The target was an ABM domain-containing protein from Bacillales.

Target sequence: MLVIQAKLEVQEDQIAAFLKEVEPLIVASREESGNISYKLTCAVENTTEFYMIEQWEDLAAIDAHNKSKHFQAFQAGVGSMLSAPPTIQVLSTLEGK

Starting binder sequence: MKILKKEIDDNGYLVVTLEDDDGREIIAVFIRDGDKYINLFWYYKDGKYKSKEVDFDGLKLDQ

Predicted structure:
């Protein structure tokens, strides 16, 4: 199992548009066969700071996600809503299972 | 699609700046898995363009 943490820092005046655009991404991502979970979270002390917390079966599932139409649609437009470059980390569980 | 820059980030990931056929910049992040690079994430740096298909399978990242 692999965990992705994708940090998205959103311009304050773009939050409403961001939340509208991200909803179909979340719904479609949860329907992917290799997806275990897909959740958008927000920092309590900084409401412009979002994390997509994702769990995937393996690297092949992540690769399929990045090629999906719902991911490509969101990623094509997200850059204009961000206040900083996104950051991403991929983590494995300690047992790797 | 044209590679503009390659660098290694603090996590050891390969970060590639690309230019698509329309002259727009893409940032793409890869990890090494054996003989292959696996795409972890990508986005258009400054774009508002939607419905653009993007595929990295033809990139030569070993150079």
């Amino acid at each position: 199992m692999l965990v992705i943490q994708a940090k998205l820092e959103v311009q304050e005046d773009q939050i409403a548009a961001f939340l509208k655009e991200v909803e179909p991404l979340i719904v479609a991502s949860r329907e992917e066969s290799g997806n275990i979970s897909y959740k958008l979270t927000c920092a309590v002390e900084n409401t412009t700071e979002f994390y997509m917390i994702e769990q995937w079966e393996d690297l092949a599932a992540i690769d399929a996600h990045n090629k999906s139409k719902h991911f490509q649609a969101f990623q094509a437009g997200v850059g204009s809503m961000l206040s900083a470059p996104p950051t991403i980390q991929v983590l494995s569980t300690l047992e790797g299972k | 699609m044209k590679i503009l820059k390659k660098e290694i980030d603090d996590n050891g990931y390969l970060v590639v700046t690309l230019e698509d056929d329309d002259g727009r910049e893409i940032i793409a992040v890869f990890i090494r898995d054996g003989d292959k690079y696996i795409n972890l994430f990508w986005y258009y740096k400054d774009g508002k363009y939607k419905s653009k298909e993007v595929d990295f399978d033809g990139l030569k990242l070993d150079q």

All structures and binding outcomes below were predicted by computer, not measured.

The variant combining Tyr13Trp, Leu40Phe, Tyr43Trp and Asp57Gln was predicted to be strongly affinity-lowering. In the starting binder, Tyr13 hydrogen-bonded to the backbone of target Val90, Leu40 and Tyr43 rested against target Val90 and Pro86, respectively, and Asp57 formed a salt bridge with target Lys67. The variant could not be placed reliably on the target, but enlarging three contacting side chains while removing a charge may have spoiled the fit.

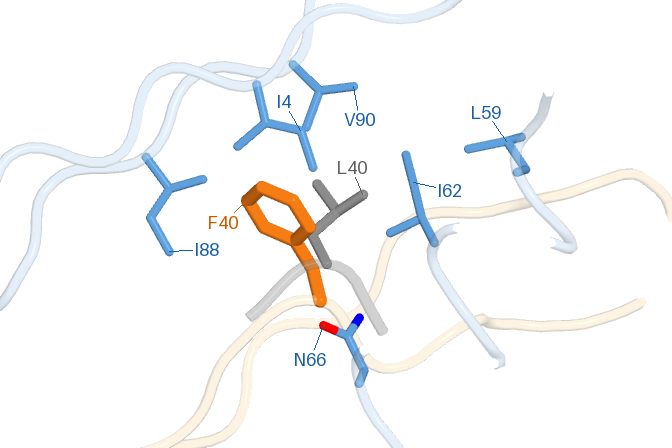
Leu40Phe, with the old side chain in gray, the new one in orange and target residues, including Asn66, Ile88 and Val90, in blue. Here and below, any dashes link polar atoms that lie close in one sampled model; a bond that most other predictions lack is treated as absent in the text.

The predicted effect of Lys48Asn and Lys50Phe on affinity was detrimental. Both lysines lay in a binder loop, where Lys48 met target Ser80 and Lys50 grazed target Ala76. No dependable complex emerged, and these modest contacts did not explain the loss.

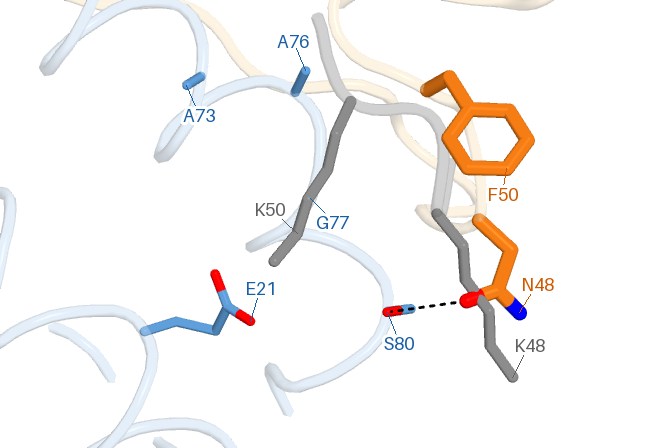
Lys48Asn and Lys50Phe with target Ala76, Gly77 and Ser80.

When Ile31Leu, Ile38Leu, Asn39Tyr and Leu40Tyr were introduced into the parent sequence, predicted binding was greatly weakened. The isoleucines had only brushed the target, whereas Asn39 and Leu40, on the binder's fourth strand, both made backbone hydrogen bonds to target Asn66. The new binding geometry was uncertain, but two bulky tyrosines may have prevented that close approach.

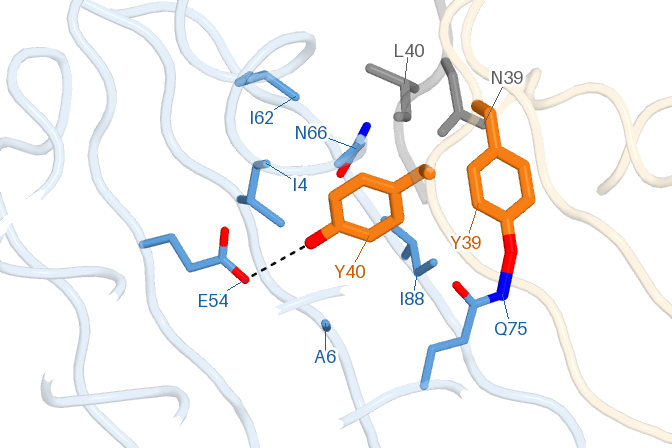
Leu40Tyr and Asn39Tyr with target Ile62, Asn66 and Ile88.

The variant carrying Arg24Asp and Asp46Asn was computed to be affinity-lowering. Binder Arg24, on the third strand, had no consistent target partner, and loop residue Asp46 only skimmed target Ser80. Without a trustworthy model of the new complex, the cause remained unclear.

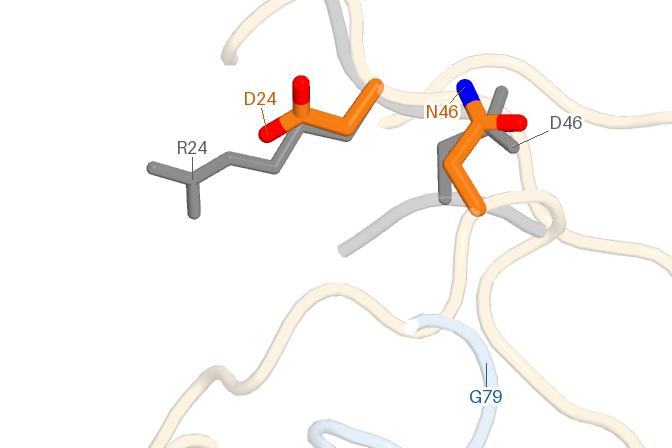
Asp46Asn and Arg24Asp laid onto the earlier design's pose, with target Gly79.

For Lys45Tyr with Tyr49Phe, the expected effect on affinity was unfavorable. These binder loop positions had made glancing contacts, Lys45 with target Gly79 and Tyr49 with target Ala76 and Gly77. The edits made the loop less polar, but the variant's placement was too uncertain to show whether that mattered.

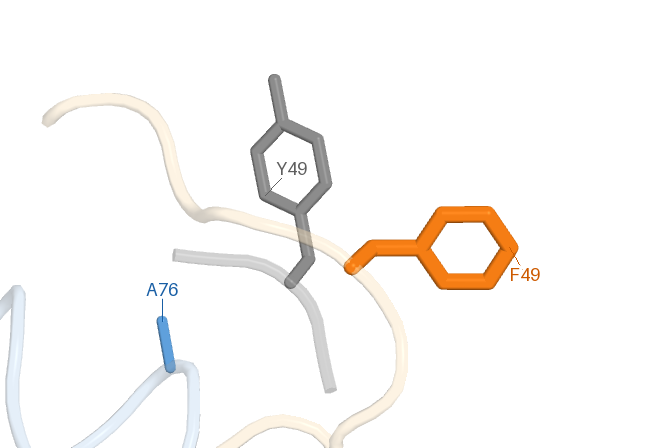
Tyr49Phe beside target Ala76.

Introducing Asn11Ser, Tyr13Trp, Gly47Ser and Glu53His weakened predicted binding. Binder Asn11 and Tyr13 had hydrogen-bonded to the backbone of a target strand, at Ile88 and Val90, while binder Gly47 and Glu53 made only light contacts. A shorter serine and a tryptophan lacking the hydroxyl might have missed those bonds, although no reliable arrangement was available to check. The starting binder remained the parent sequence.

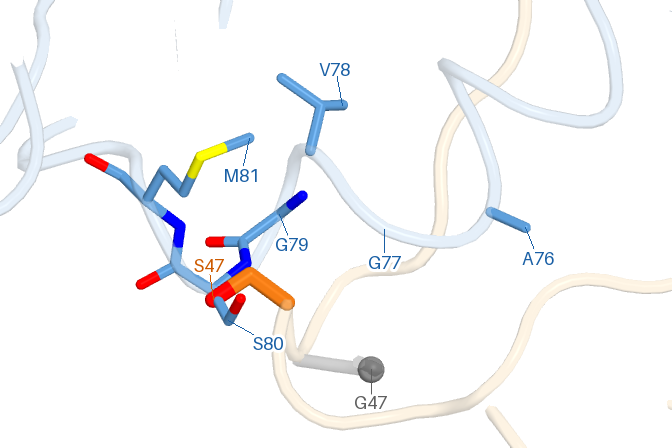
Gly47Ser laid onto the earlier design's pose, with target residues Ala76 through Met81.

The variant with Phe41Leu, Asp46Lys, Tyr49Arg and Glu53Tyr was predicted to be affinity-enhancing. On the binder's fourth strand, Phe41 had contacted target Phe71, Gln75, Pro86 and Ile88. The smaller leucine kept only Ile88 in this model, and binder Leu40 now reached that residue too. In the binder loop, Lys46 had no lasting partner, Arg49 gained a backbone-to-backbone hydrogen bond with target Ala76, and Tyr53 lay against target Lys67 and Gln72. An aromatic ring can cover the aliphatic portions of such long polar side chains, but no single edit could be credited. All four entered the parent sequence.

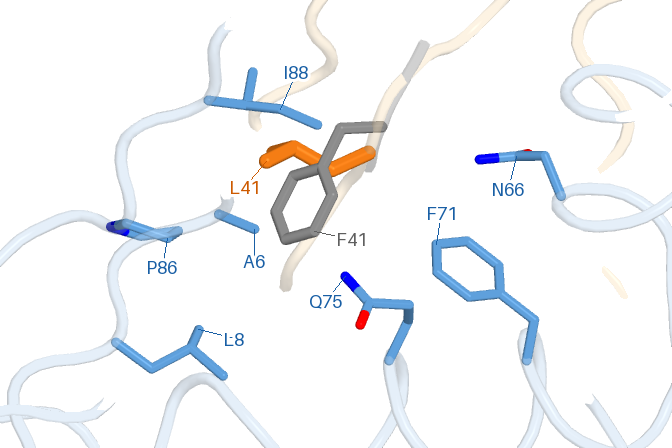
Phe41Leu among target Phe71, Gln75, Pro86 and Ile88.

The computed effect of the reversions Lys46Asp and Arg49Tyr on affinity was detrimental. Binder position 46 stayed out of steady contact, but position 49 lost its hydrogen bond to target Ala76, and binder Trp42 and Tyr44 also parted from that alanine. Because the bond involved the main chain, arginine may have acted by shaping the loop. Lys46 and Arg49 were retained.

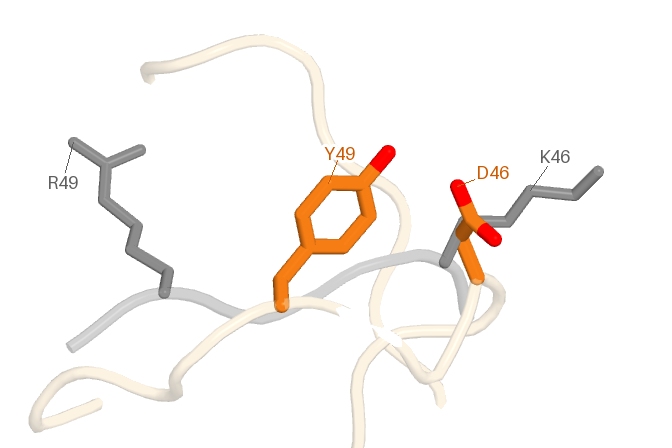
Arg49Tyr and Lys46Asp, with the old binder laid onto the new pose and no target residue near enough to draw.

When Lys36Arg and Val54Phe were introduced, predicted binding improved. Binder Lys36, on the fourth strand, had lacked a stable partner, whereas arginine formed a salt bridge with target Asp63, plausibly helped by its broad guanidinium group. Binder position 54 kept its backbone hydrogen bond to target Gln72, and binder Trp42 gained a hydrogen bond to the same residue. Although binder Asp57 now lay near the like charge of target Asp63, both edits were carried forward.

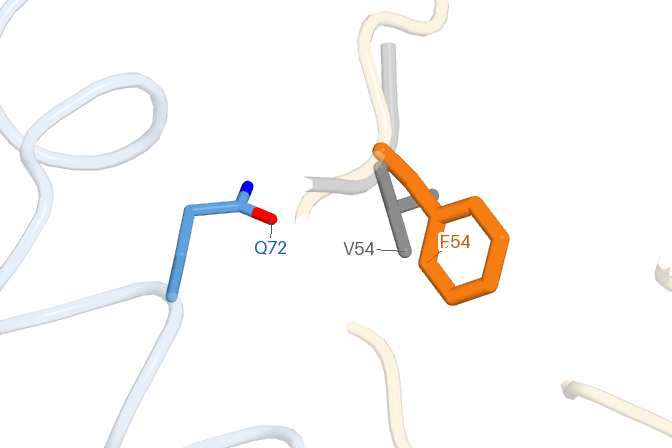
Val54Phe beside target Gln72.

The variant bearing Ser51Asp and Lys60Pro was modelled as affinity-enhancing. Neither binder loop position engaged the target consistently before or after, so the contacts offered no explanation. Proline restricts backbone motion and might have steadied the binder's tail. Both edits joined the parent sequence.

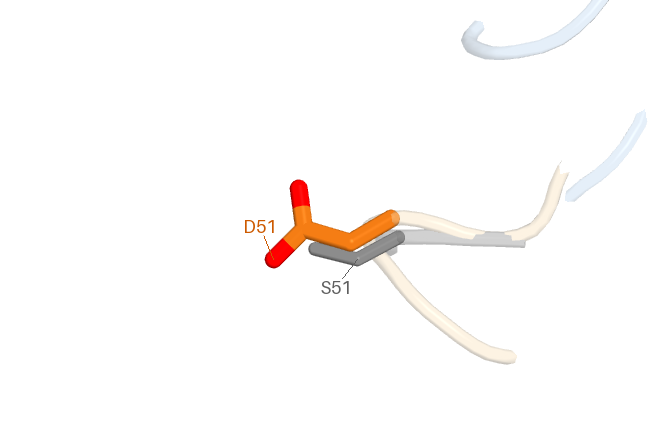
Ser51Asp, with no target residue close enough to be shown.

The predicted effect of Leu41Thr, Lys52Leu, Tyr53Ala and Phe54Arg on affinity was severely detrimental. Binder Thr41 kept target Ile88 and gained a hydrogen bond to target Gln75, but lost target Pro86, which Leu41 by now contacted. Alanine gave up Tyr53's packing and its hydrogen bond to the backbone of target Lys67, while contacts at binder positions 52 and 54 changed little. Binder Arg36 also lost its salt bridge. These losses apparently outweighed the new polar contact.

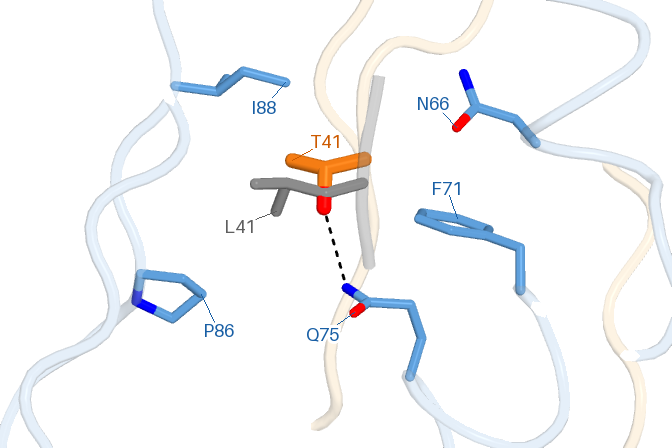
Leu41Thr with target Gln75, Pro86 and Ile88.

With Asp33Gln and Leu41Phe placed in the parent sequence, modelled binding fell sharply. Binder position 33, on the third strand, still met target Leu59, and position 41 still met target Pro86 and Ile88. Unchanged partners could not account for the drop. The rigid ring may have fitted less comfortably than leucine, but its effect was not separated from that of removing the charge at position 33.

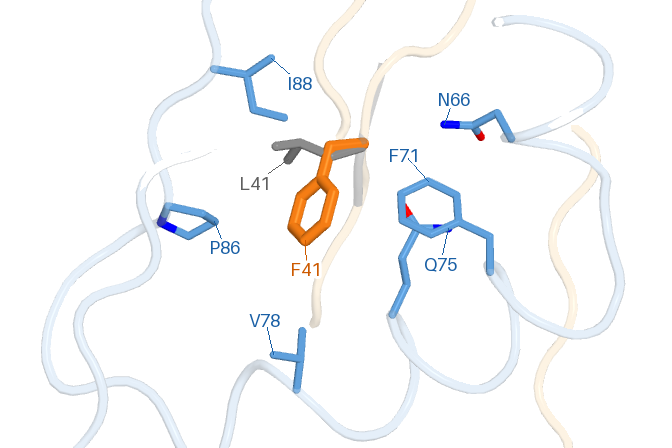
Leu41Phe with target Phe71, Val78, Pro86 and Ile88.

The variant pairing Gly47Tyr with Lys48Met was predicted to be markedly affinity-lowering. Binder Gly47 had grazed target Ser80 and binder Lys48 had leaned on target Gly77, but neither replacement held a contact. Farther away, binder Asn11 and Tyr13 lost their interactions with target Ile88. Glycine permits turns that other residues adopt poorly, so a reshaped loop may have shifted the binder.

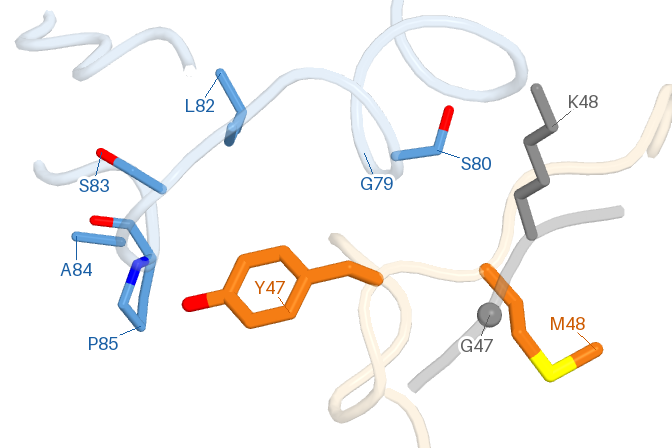
Lys48Met and Gly47Tyr, with the old binder laid onto the new pose, near target Gly79, Ser80 and Pro85.

For Leu40Ile, Arg49Pro, Phe54Asp and Asp57His, the expected effect on affinity was highly detrimental. Binder Ile40 preserved leucine's contacts, but Pro49 lost the hydrogen bond to target Ala76, Asp54 the one to target Gln72, and His57 the salt bridge to target Lys67. Proline lacks an amide hydrogen and constrains the main chain, making it a plausible source of disruption. Any relief of repulsion near target Asp63 did not compensate.

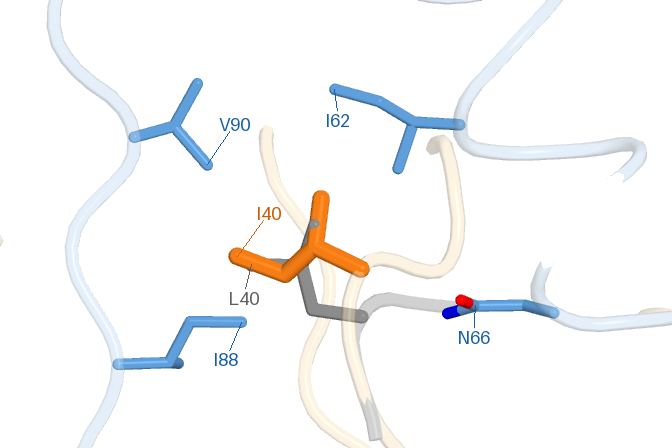
Leu40Ile among target Ile62, Asn66, Ile88 and Val90.

When Arg49Asn and Phe54Lys were introduced, predicted binding was much weaker. Binder Asn49 merely brushed target Ala76 instead of hydrogen-bonding to it, and binder Leu41 lost target Pro86. Binder Lys54 retained the backbone bond to target Gln72. The pattern again suggested a role for Arg49, although losing the ring at position 54 may also have mattered.

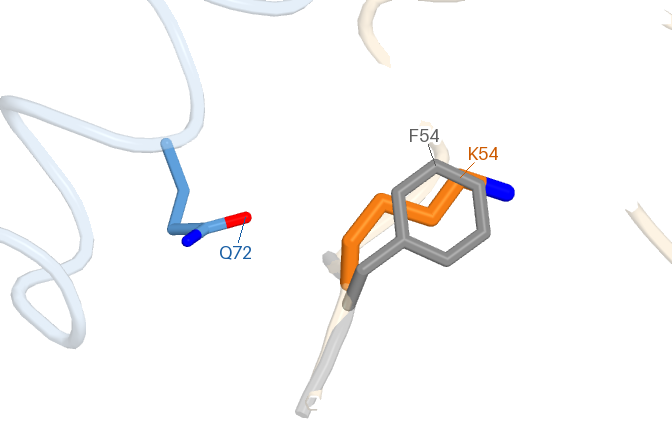
Phe54Lys beside target Gln72.

The variant containing Leu41Phe and Tyr53Glu was computed to be strongly affinity-lowering. Binder Phe41 kept target Pro86 and Ile88. Binder Glu53 still met target Gln72 but, despite its complementary charge, lost both the packing and the hydrogen bond with target Lys67. Binder Asn11 also lost its bond to target Ile88. Tyrosine's ring and hydroxyl seemed better suited here than a carboxylate, though either edit could have contributed.

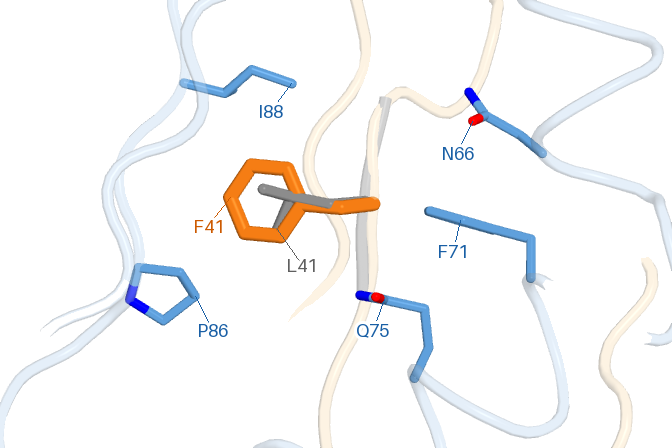
Leu41Phe with target Phe71, Gln75, Pro86 and Ile88.

The best design therefore carried Lys36Arg, Phe41Leu, Asp46Lys, Tyr49Arg, Ser51Asp, Glu53Tyr, Val54Phe and Lys60Pro. It was predicted to bind far better than the starting binder, through a confidently modelled interface.

Final binder sequence: MKILKKEIDDNGYLVVTLEDDDGREIIAVFIRDGDRYINLLWYYKKGKRKDKYFDFDGLPLDQ

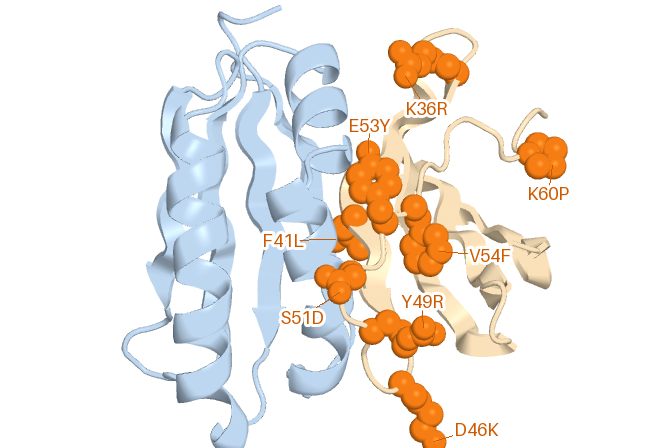
The whole final complex, with the target in pale blue, the binder in pale orange and side chains that differ from the start as orange spheres.

Overall, the predictions favored an interface centered on the binder's fourth strand. There, nonpolar and aromatic Leu40, Leu41 and Tyr43 covered target Pro85, Pro86, Ile88 and Val90, while binder Trp42 lay along target Gln72, Gln75 and Ala76. The binder backbone at positions 39 and 40 bonded to target Asn66, and binder Asn11 and Tyr13 supplied polar groups for the target strand's backbone. Around this center, the favored binder had Arg36 opposite target Asp63, Tyr53 and Asp57 against target Lys67, and Arg49 and Phe54 making main-chain bonds to target Ala76 and Gln72.

The predictions disfavored binders with aromatic residues at position 40, phenylalanine or threonine in place of Leu41, charged residues at 54, or replacements for Gly47, Lys48, Arg49 or Tyr53. Because every variant combined edits, these preferences remained inferences. Together they pointed to moderate aliphatic side chains on the target's hydrophobic patch, matched charges along its helix, and a binder loop that kept its backbone hydrogen bonds.